# Shaping a nanobody against an I78 family peptidase inhibitor

The target was a peptidase inhibitor I78 family protein from Stenotrophomonas, possibly a single domain of it. Its site combined a strand running from Ile86 to Cys91, a stretch from Glu29 to Lys37, and a largely nonpolar patch formed by Val67, Met69, Tyr71 and Met79. All structures and outcomes here were computed, so the effects are plausible predictions that no experiment has checked.

Target sequence: MTACATPPPGNGNTPPLAAPAEAGDYNCEKADLSEYKGQQSSPELLEQARRKANARHVRVVKPGMAVTMDYRIDRLTVMLDESGRIDSISCG

Starting nanobody: EVQLVESGGGLVQAGESLRLSCAASGSVTSDYDMGWYRQPPGKQREGVAAIYSSGRILYAESVKGRFAISKANAKNTVYLQMNSLRPEDTAVYYCKVTQNGINYWGQGTQVTVSS

Computed backbone of the complex, before any changes:
């Protein structure tokens, strides 16, 4: 099991009830991402999702990967199944 | 559209256990993800445990082996069993439900662990 090979930890120091100053204009908490569940992941699809959600970063979690449990309103977390399809996608 | 109610918090001594509950109501489908987050005094909200619709379960490293998340699908309720509590577990605990990529948050329940 690898340690989380994550993007750098962001600046998500503020509670999600208010937009954190460190997140700038990125806040992905209100995005409807229902169209992505079940699709085969690809760099192109993930970039599209990032833009639609107004996220700064995308974190991709494959089966068996360790995941940090920090919460960030500027990051999409995309959980993949064993076949590489999107099992879960949400802000955090 | 989705309402969450946390319960089960309280004041306990170090080494004791608590069980938190989070009941979801409203327009809840069968494919939601649910998790517990906490906000210690003066600190940022952090993830504690999550259970995904696929059955995948994640824990923060600081709680592995002490906390257990479980789900009662018939009641749309998620539980967090917290054993071997430590003073550093003191926080407001929040339930989060994610459905269609949208996060819904509860109002929080206070857990205080005295030494």
């Amino acid at each position: 099991m690898t340690a989380c090979a994550t993007p750098p930890p962001g600046n998500g120091n503020t509670p999600p009830l208010a937009a954190p100053a460190e997140a700038g204009d990125y806040n992905c908490e209100k995005a409807d991402l229902s169209e992505y569940k079940g699709q085969q992941s690809s760099p192109e699809l993930l970039e599209q999702a990032r833009r639609k959600a107004n996220a700064r970063h995308v974190r991709v979690v494959k089966p068996g990967m360790a995941v940090t449990m920090d919460y960030r309103i500027d990051r999409l977390t995309v959980m993949l199944d064993e076949s590489g399809r999107i099992d879960s996608i949400s802000c955090g | 559209e989705v309402q969450l109610v946390e319960s089960g918090g309280g004041l306990v001594q170090a080494g004791e256990s608590l069980r938190l509950s989070c009941a979801a109501s409203g327009s809840v489908t069968s494919d939601y993800d649910m998790g517990w987050y906490r906000q210690p005094p003066g600190k940022q909200r952090e993830g504690v445990a999550a259970i995904y619709s696929s059955g995948r379960i994640l824990y923060a490293e600081s709680v592995k082996g002490r906390f257990a998340i479980s789900k009662a699908n018939a009641k749309n309720t998620v539980y967090l069993q917290m054993n071997s509590l430590r003073p550093e577990d003191t926080a407001v605990y929040y339930c989060k439900v994610t459905q269609n990529g949208i996060n819904y948050w509860g109002q929080g329940t206070q857990v205080t662990v005295s030494s």

Residues are numbered sequentially along each chain, without an antibody numbering scheme. Every mutation was in the binder, and each trial was built on and compared with the current lead, initially the starting nanobody.

## CDR2 and target Met79

The first trial, Y52K+R56F, ranked far worse. Binder Tyr52 had rested against target Met79 and Ser88, with binder Arg56 also against Met79. The variant had no reliable pose, so its contacts could not be read. Replacing a ring with a charged chain beside methionine may have been costly, but the two mutations were not separated.

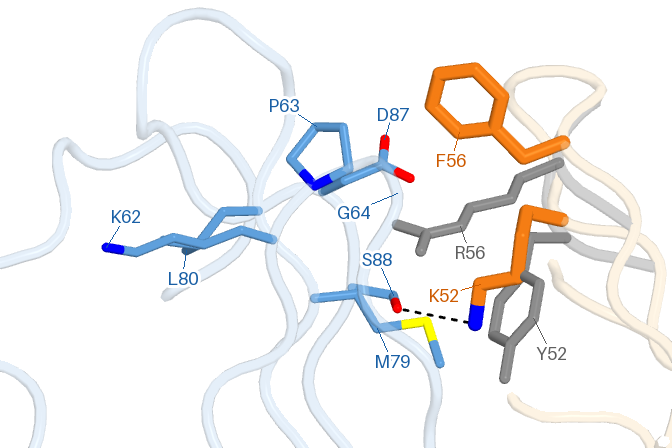
Y52K+R56F near target Met79, Asp87 and Ser88, with old side chains gray, new ones orange and target residues blue. These views use one predicted model apiece and draw its polar contacts as dashes; a bond that most other predictions lack is treated as absent in the text.

## CDR3 along the target strand

T98N left the ranking about the same. Binder Asn98 lay against target Ser90 as threonine had, its amide finding no hydrogen bond, while binder Arg45 lost contact with target Pro16. The mutation was not kept.

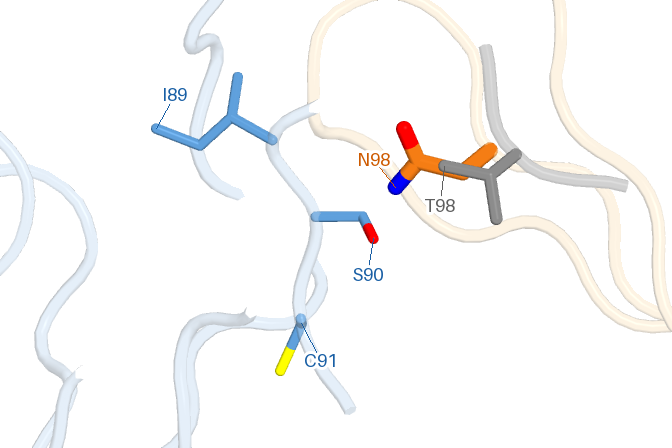
T98N beside target Ile89, Ser90 and Cys91.

With T98N+N100W, predicted affinity was higher, and the variant became the current lead. Binder Trp100 preserved the backbone hydrogen bond to target Leu33 and the contact with Ser34, while its broad indole also reached Lys37 and Ile86 through Ile89. Binder Asn98 and Gly101 now both hydrogen-bonded to the backbone of target Ile89, although binder Ser53 and Ser54 lost their bonds to target Lys37 and Asp87. Since T98N alone had been neutral, tryptophan probably drove the gain, perhaps also positioning Asn98 to bond.

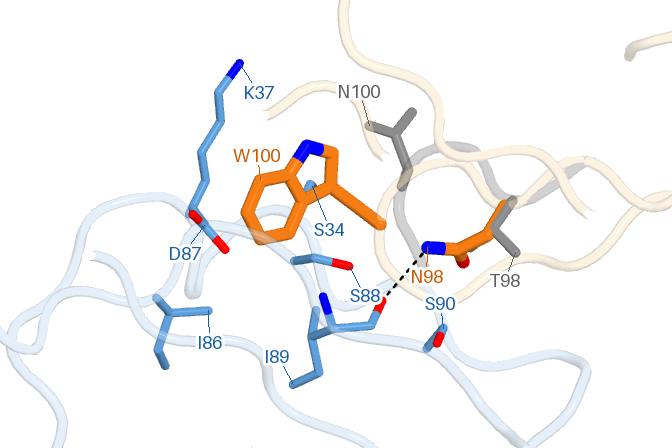
T98N+N100W among target Ser34, Lys37 and Ile86 through Ser90.

## CDR1 and its surroundings

The modelled interface deteriorated sharply with D33T. Binder Asp33 had hydrogen-bonded to target Ser88, whereas threonine only grazed it, and the bond from binder Asn98 to target Ile89 disappeared too. A carboxylate is a good acceptor for a serine hydroxyl, and the branched, neutral threonine apparently could not substitute.

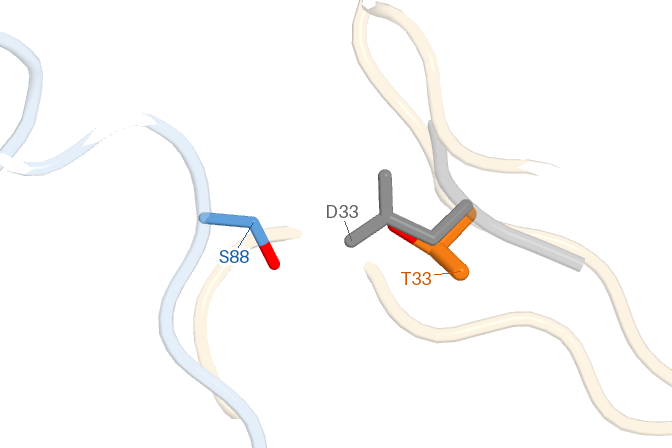
D33T beside target Ser88.

Y32N outperformed the current lead by a wide margin in silico and replaced it. Neither tyrosine nor asparagine at binder position 32 touched the target consistently, and the only new contact was between binder Ile102 and target Ala31. That hardly explains so large a gain, though an indirect effect on loop shape is possible.

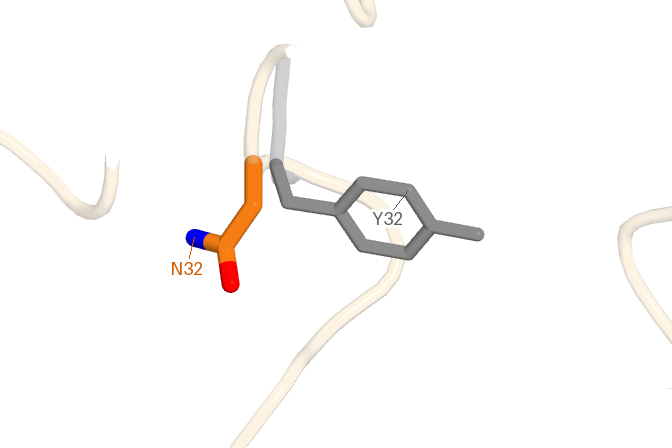
Y32N, with no target residue close enough to be drawn.

## CDR2 near target Lys37 and Asp87

Y52L+S53D ranked worse. Binder Leu52 touched target Ser88 in place of Met79, and binder Asp53 only brushed target Lys37, forming no salt bridge. Binder Leu58 moved from target Val67 to Met79, while binder Ser54 and Arg56 gained a hydrogen bond and a salt bridge, respectively, with target Asp87. These polar gains seemingly did not repay the disturbed nonpolar packing.

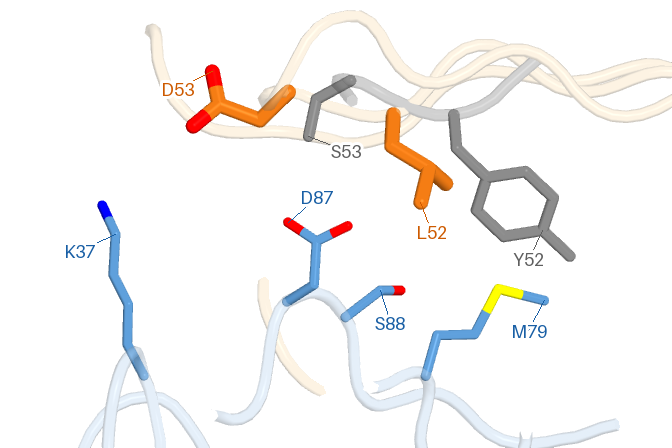
Y52L+S53D near target Lys37, Met79, Asp87 and Ser88.

## The end of CDR3 and target Glu29

Predicted affinity was much lower for I102Q+N103M. Binder Ile102 had lain against target Ala31 and Asp32; glutamine kept the Asp32 contact but met Ala31 through a backbone hydrogen bond. Binder Met103 retained the backbone bond to target Glu29 and touched Cys91, but lacked asparagine's side-chain bonds to Glu29, Tyr71 and the Cys91 backbone. Either the loss of isoleucine's nonpolar surface or the bulk of methionine could have been responsible.

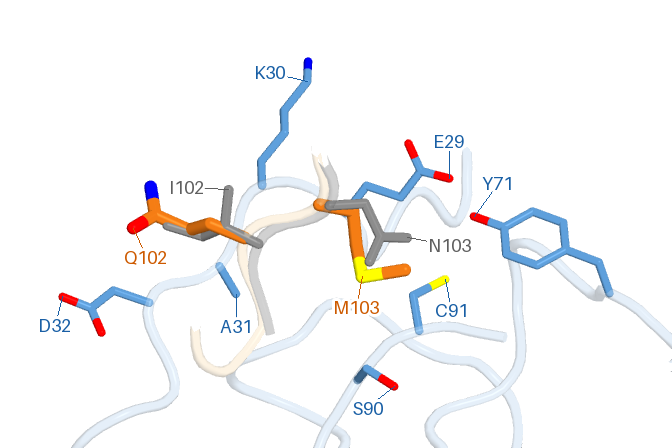
I102Q+N103M near target Glu29 through Asp32, Tyr71 and Cys91.

V28I+N103S improved the modelled interface and became the current lead. Binder position 28 made no lasting target contact before or after. Binder Ser103 kept its backbone bond and packing with target Glu29 but, like methionine, gave up asparagine's side-chain bonds. Those bonds were therefore apparently dispensable, and a small residue may fit here more easily. The contacts did not explain the gain, however, and neither mutation was tested alone.

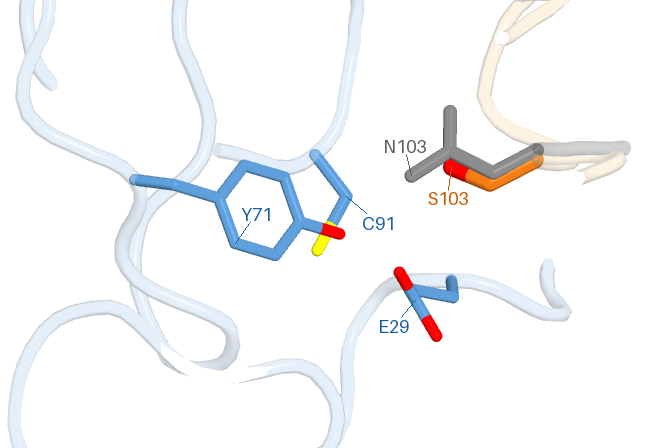
N103S beside target Glu29, Tyr71 and Cys91.

## Target Ser88 and the Met69 patch

D33N+L58A underperformed badly in silico. Binder Asn33 still hydrogen-bonded to target Ser88, and binder Ala58 still touched target Val67 and Met69. Binder Tyr37 and Ala50 gained contact with Met69 as Ala60 lost it, and binder Asn98 lost its bond to target Ile89, as it had with D33T. A neutral amide may be a weaker partner than aspartate, and alanine covers less nonpolar surface than leucine, so both mutations could have contributed.

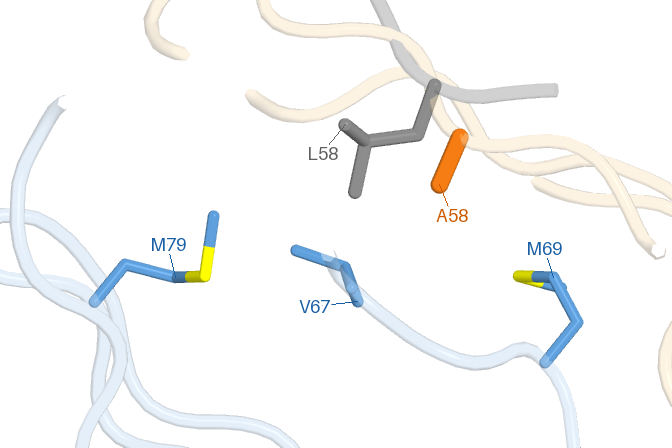
L58A near target Val67, Met69 and Met79.

## The centre and base of CDR3

N98D lowered predicted affinity. Binder Asp98 stayed against target Ser90 but lost the hydrogen bond to the Ile89 backbone, and a new salt bridge between binder Lys96 and target Glu29 did not compensate. Asparagine can donate a hydrogen bond to a backbone carbonyl and charged aspartate cannot, which probably accounts for the decline.

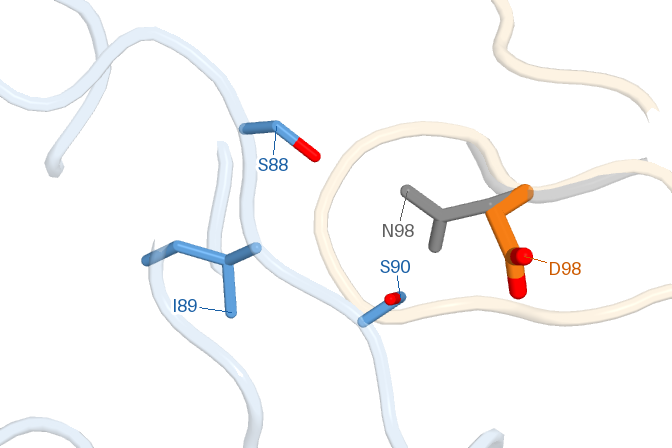
N98D beside target Ser88, Ile89 and Ser90.

N98L+G101V ranked far worse and yielded no dependable pose. Binder Asn98 and Gly101 had both bonded to the backbone of target Ile89. Leucine lacks a polar side chain, and valine may crowd a turn that glycine makes easily, but their separate effects remained unknown.

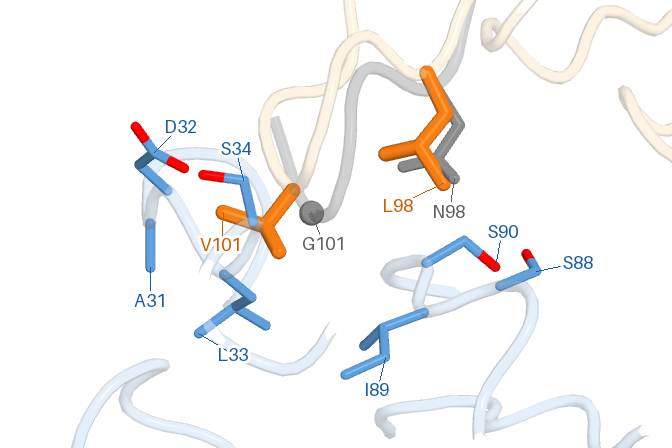
N98L+G101V laid onto the earlier design's pose, near target Ala31 through Ser34 and Ser88 through Ser90.

Under W100D, the modelled interface deteriorated greatly. Binder Asp100 kept the backbone bond to target Leu33 and the Ser34 contact, but lost Lys37 and Ile86 through Ile89. Binder Gly101 also lost its bond to Ile89. Aspartate thus made only the contacts of the original asparagine, suggesting that the indole's breadth mattered more here than a charge complementary to target Lys37.

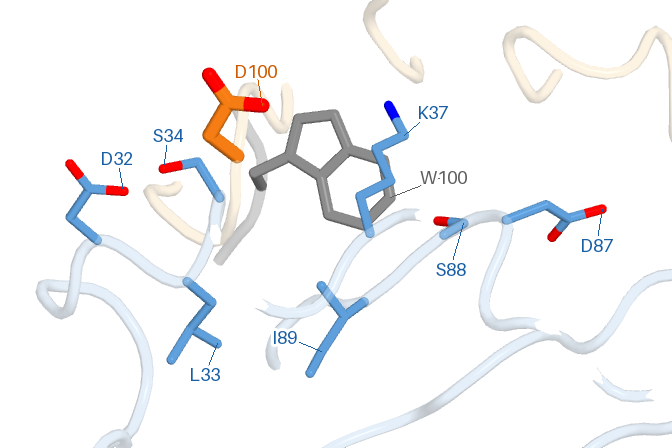
W100D near target Leu33, Ser34, Lys37 and Asp87 through Ile89.

K96R made no appreciable difference to the ranking and was not kept. At binder position 96, both lysine and arginine hydrogen-bonded to the backbone of target Cys91, so either long, positively charged donor appeared adequate.

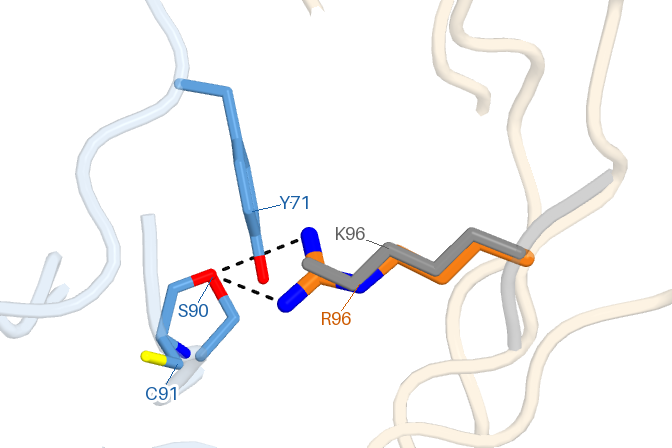
K96R near target Tyr71, Ser90 and Cys91.

## Contacts across the three loops

D31L+Y52F fell far behind the current lead in silico. Binder Asp31 had formed a salt bridge with target Lys37, whereas leucine made no stable contact. Binder Phe52 preserved the ring's contact with target Met79 and also touched Ser88. The lost charge pair was the likelier cause, although a role for the tyrosine hydroxyl could not be excluded.

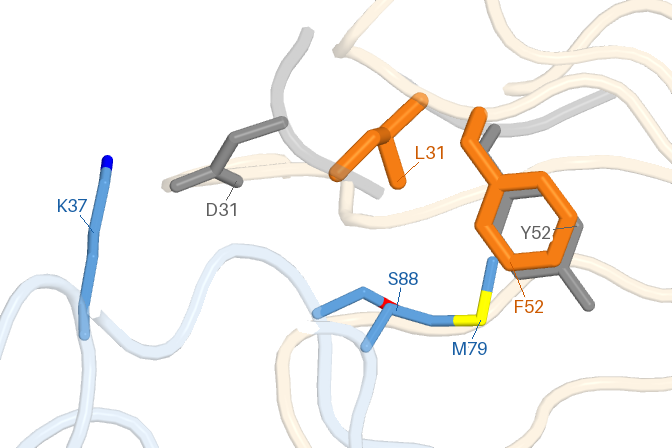
D31L+Y52F near target Lys37, Met79 and Ser88.

For L58G+I102A, predicted affinity dropped steeply. Binder Gly58 lost target Val67 and scarcely reached Met69. Binder Ala102 made a backbone bond to target Ala31 but no longer packed against Ala31 and Asp32. Both mutations removed nonpolar surface from the interface, a plausible cost that could not be divided between them.

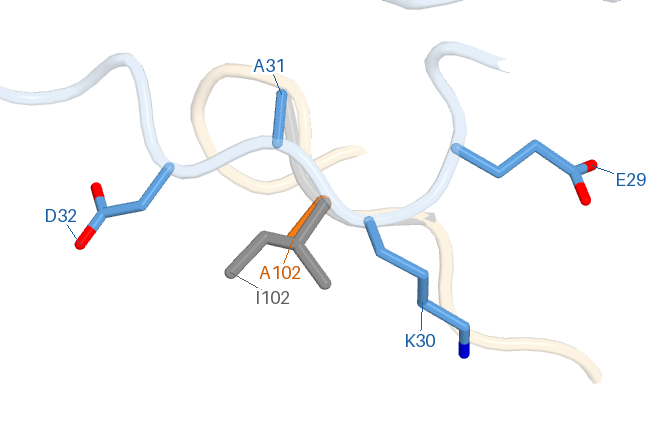
I102A beside target Glu29, Lys30, Ala31 and Asp32.

N98Q+W100N ranked much worse, and the pose shifted. Binder Gln98 touched target Ser90 without bonding to Ile89, perhaps because its amide sat too far out, and binder Asn100 retained only target Leu33 and Ser34. Binder Asp31, Gly101 and Ile102 lost their links to target Lys37, Ile89 and Ala31, respectively, which new CDR2 contacts with target Asp87 and Ser88 did not offset. As with W100D, removing the indole appeared to loosen neighbouring contacts.

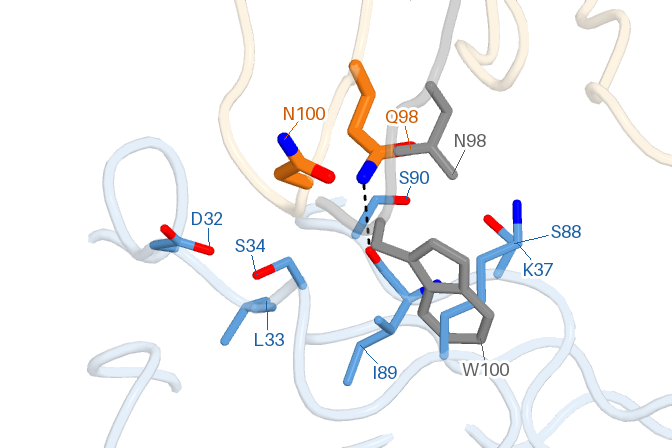
N98Q+W100N near target Leu33, Ser34, Lys37 and Ser88 through Ser90.

## The resulting interface

The best design carried V28I+Y32N+T98N+N100W+N103S. It ranked far better than the starting nanobody, and its interface was predicted with confidence.

Final nanobody: EVQLVESGGGLVQAGESLRLSCAASGSITSDNDMGWYRQPPGKQREGVAAIYSSGRILYAESVKGRFAISKANAKNTVYLQMNSLRPEDTAVYYCKVNQWGISYWGQGTQVTVSS

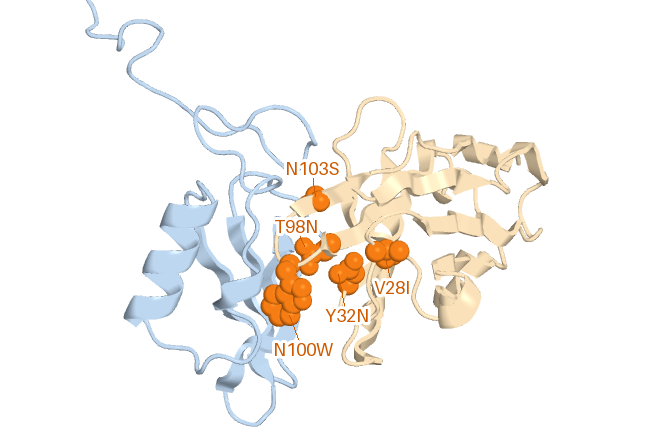
The final complex, with the target pale blue, the binder pale orange and side chains that differ from the start as orange spheres.

The predictions favored a large aromatic residue at binder position 100, spanning target Ser34, Lys37 and Ile86 through Ile89. Beside it, they favored Asn98 and Gly101 bonding to the target Ile89 backbone, and lysine or arginine at binder position 96 reaching the Cys91 backbone. In CDR1, binder Asp33 suited target Ser88, and binder Asp31 probably mattered as the partner of target Lys37. Asparagine was preferred to tyrosine at binder position 32, for reasons the contacts did not reveal.

Evidence from paired mutations, which is less certain, favored an aromatic ring at binder position 52 against target Met79, Leu58 over target Val67 and Met69, Ile102 against target Ala31 and Asp32, and a small residue at position 103 beside target Glu29. The models argued against shrinking the nonpolar side chains at the interface, neutralizing the CDR1 aspartates, placing a negative charge at position 98 or 100, and accepting new polar bonds at the expense of existing packing.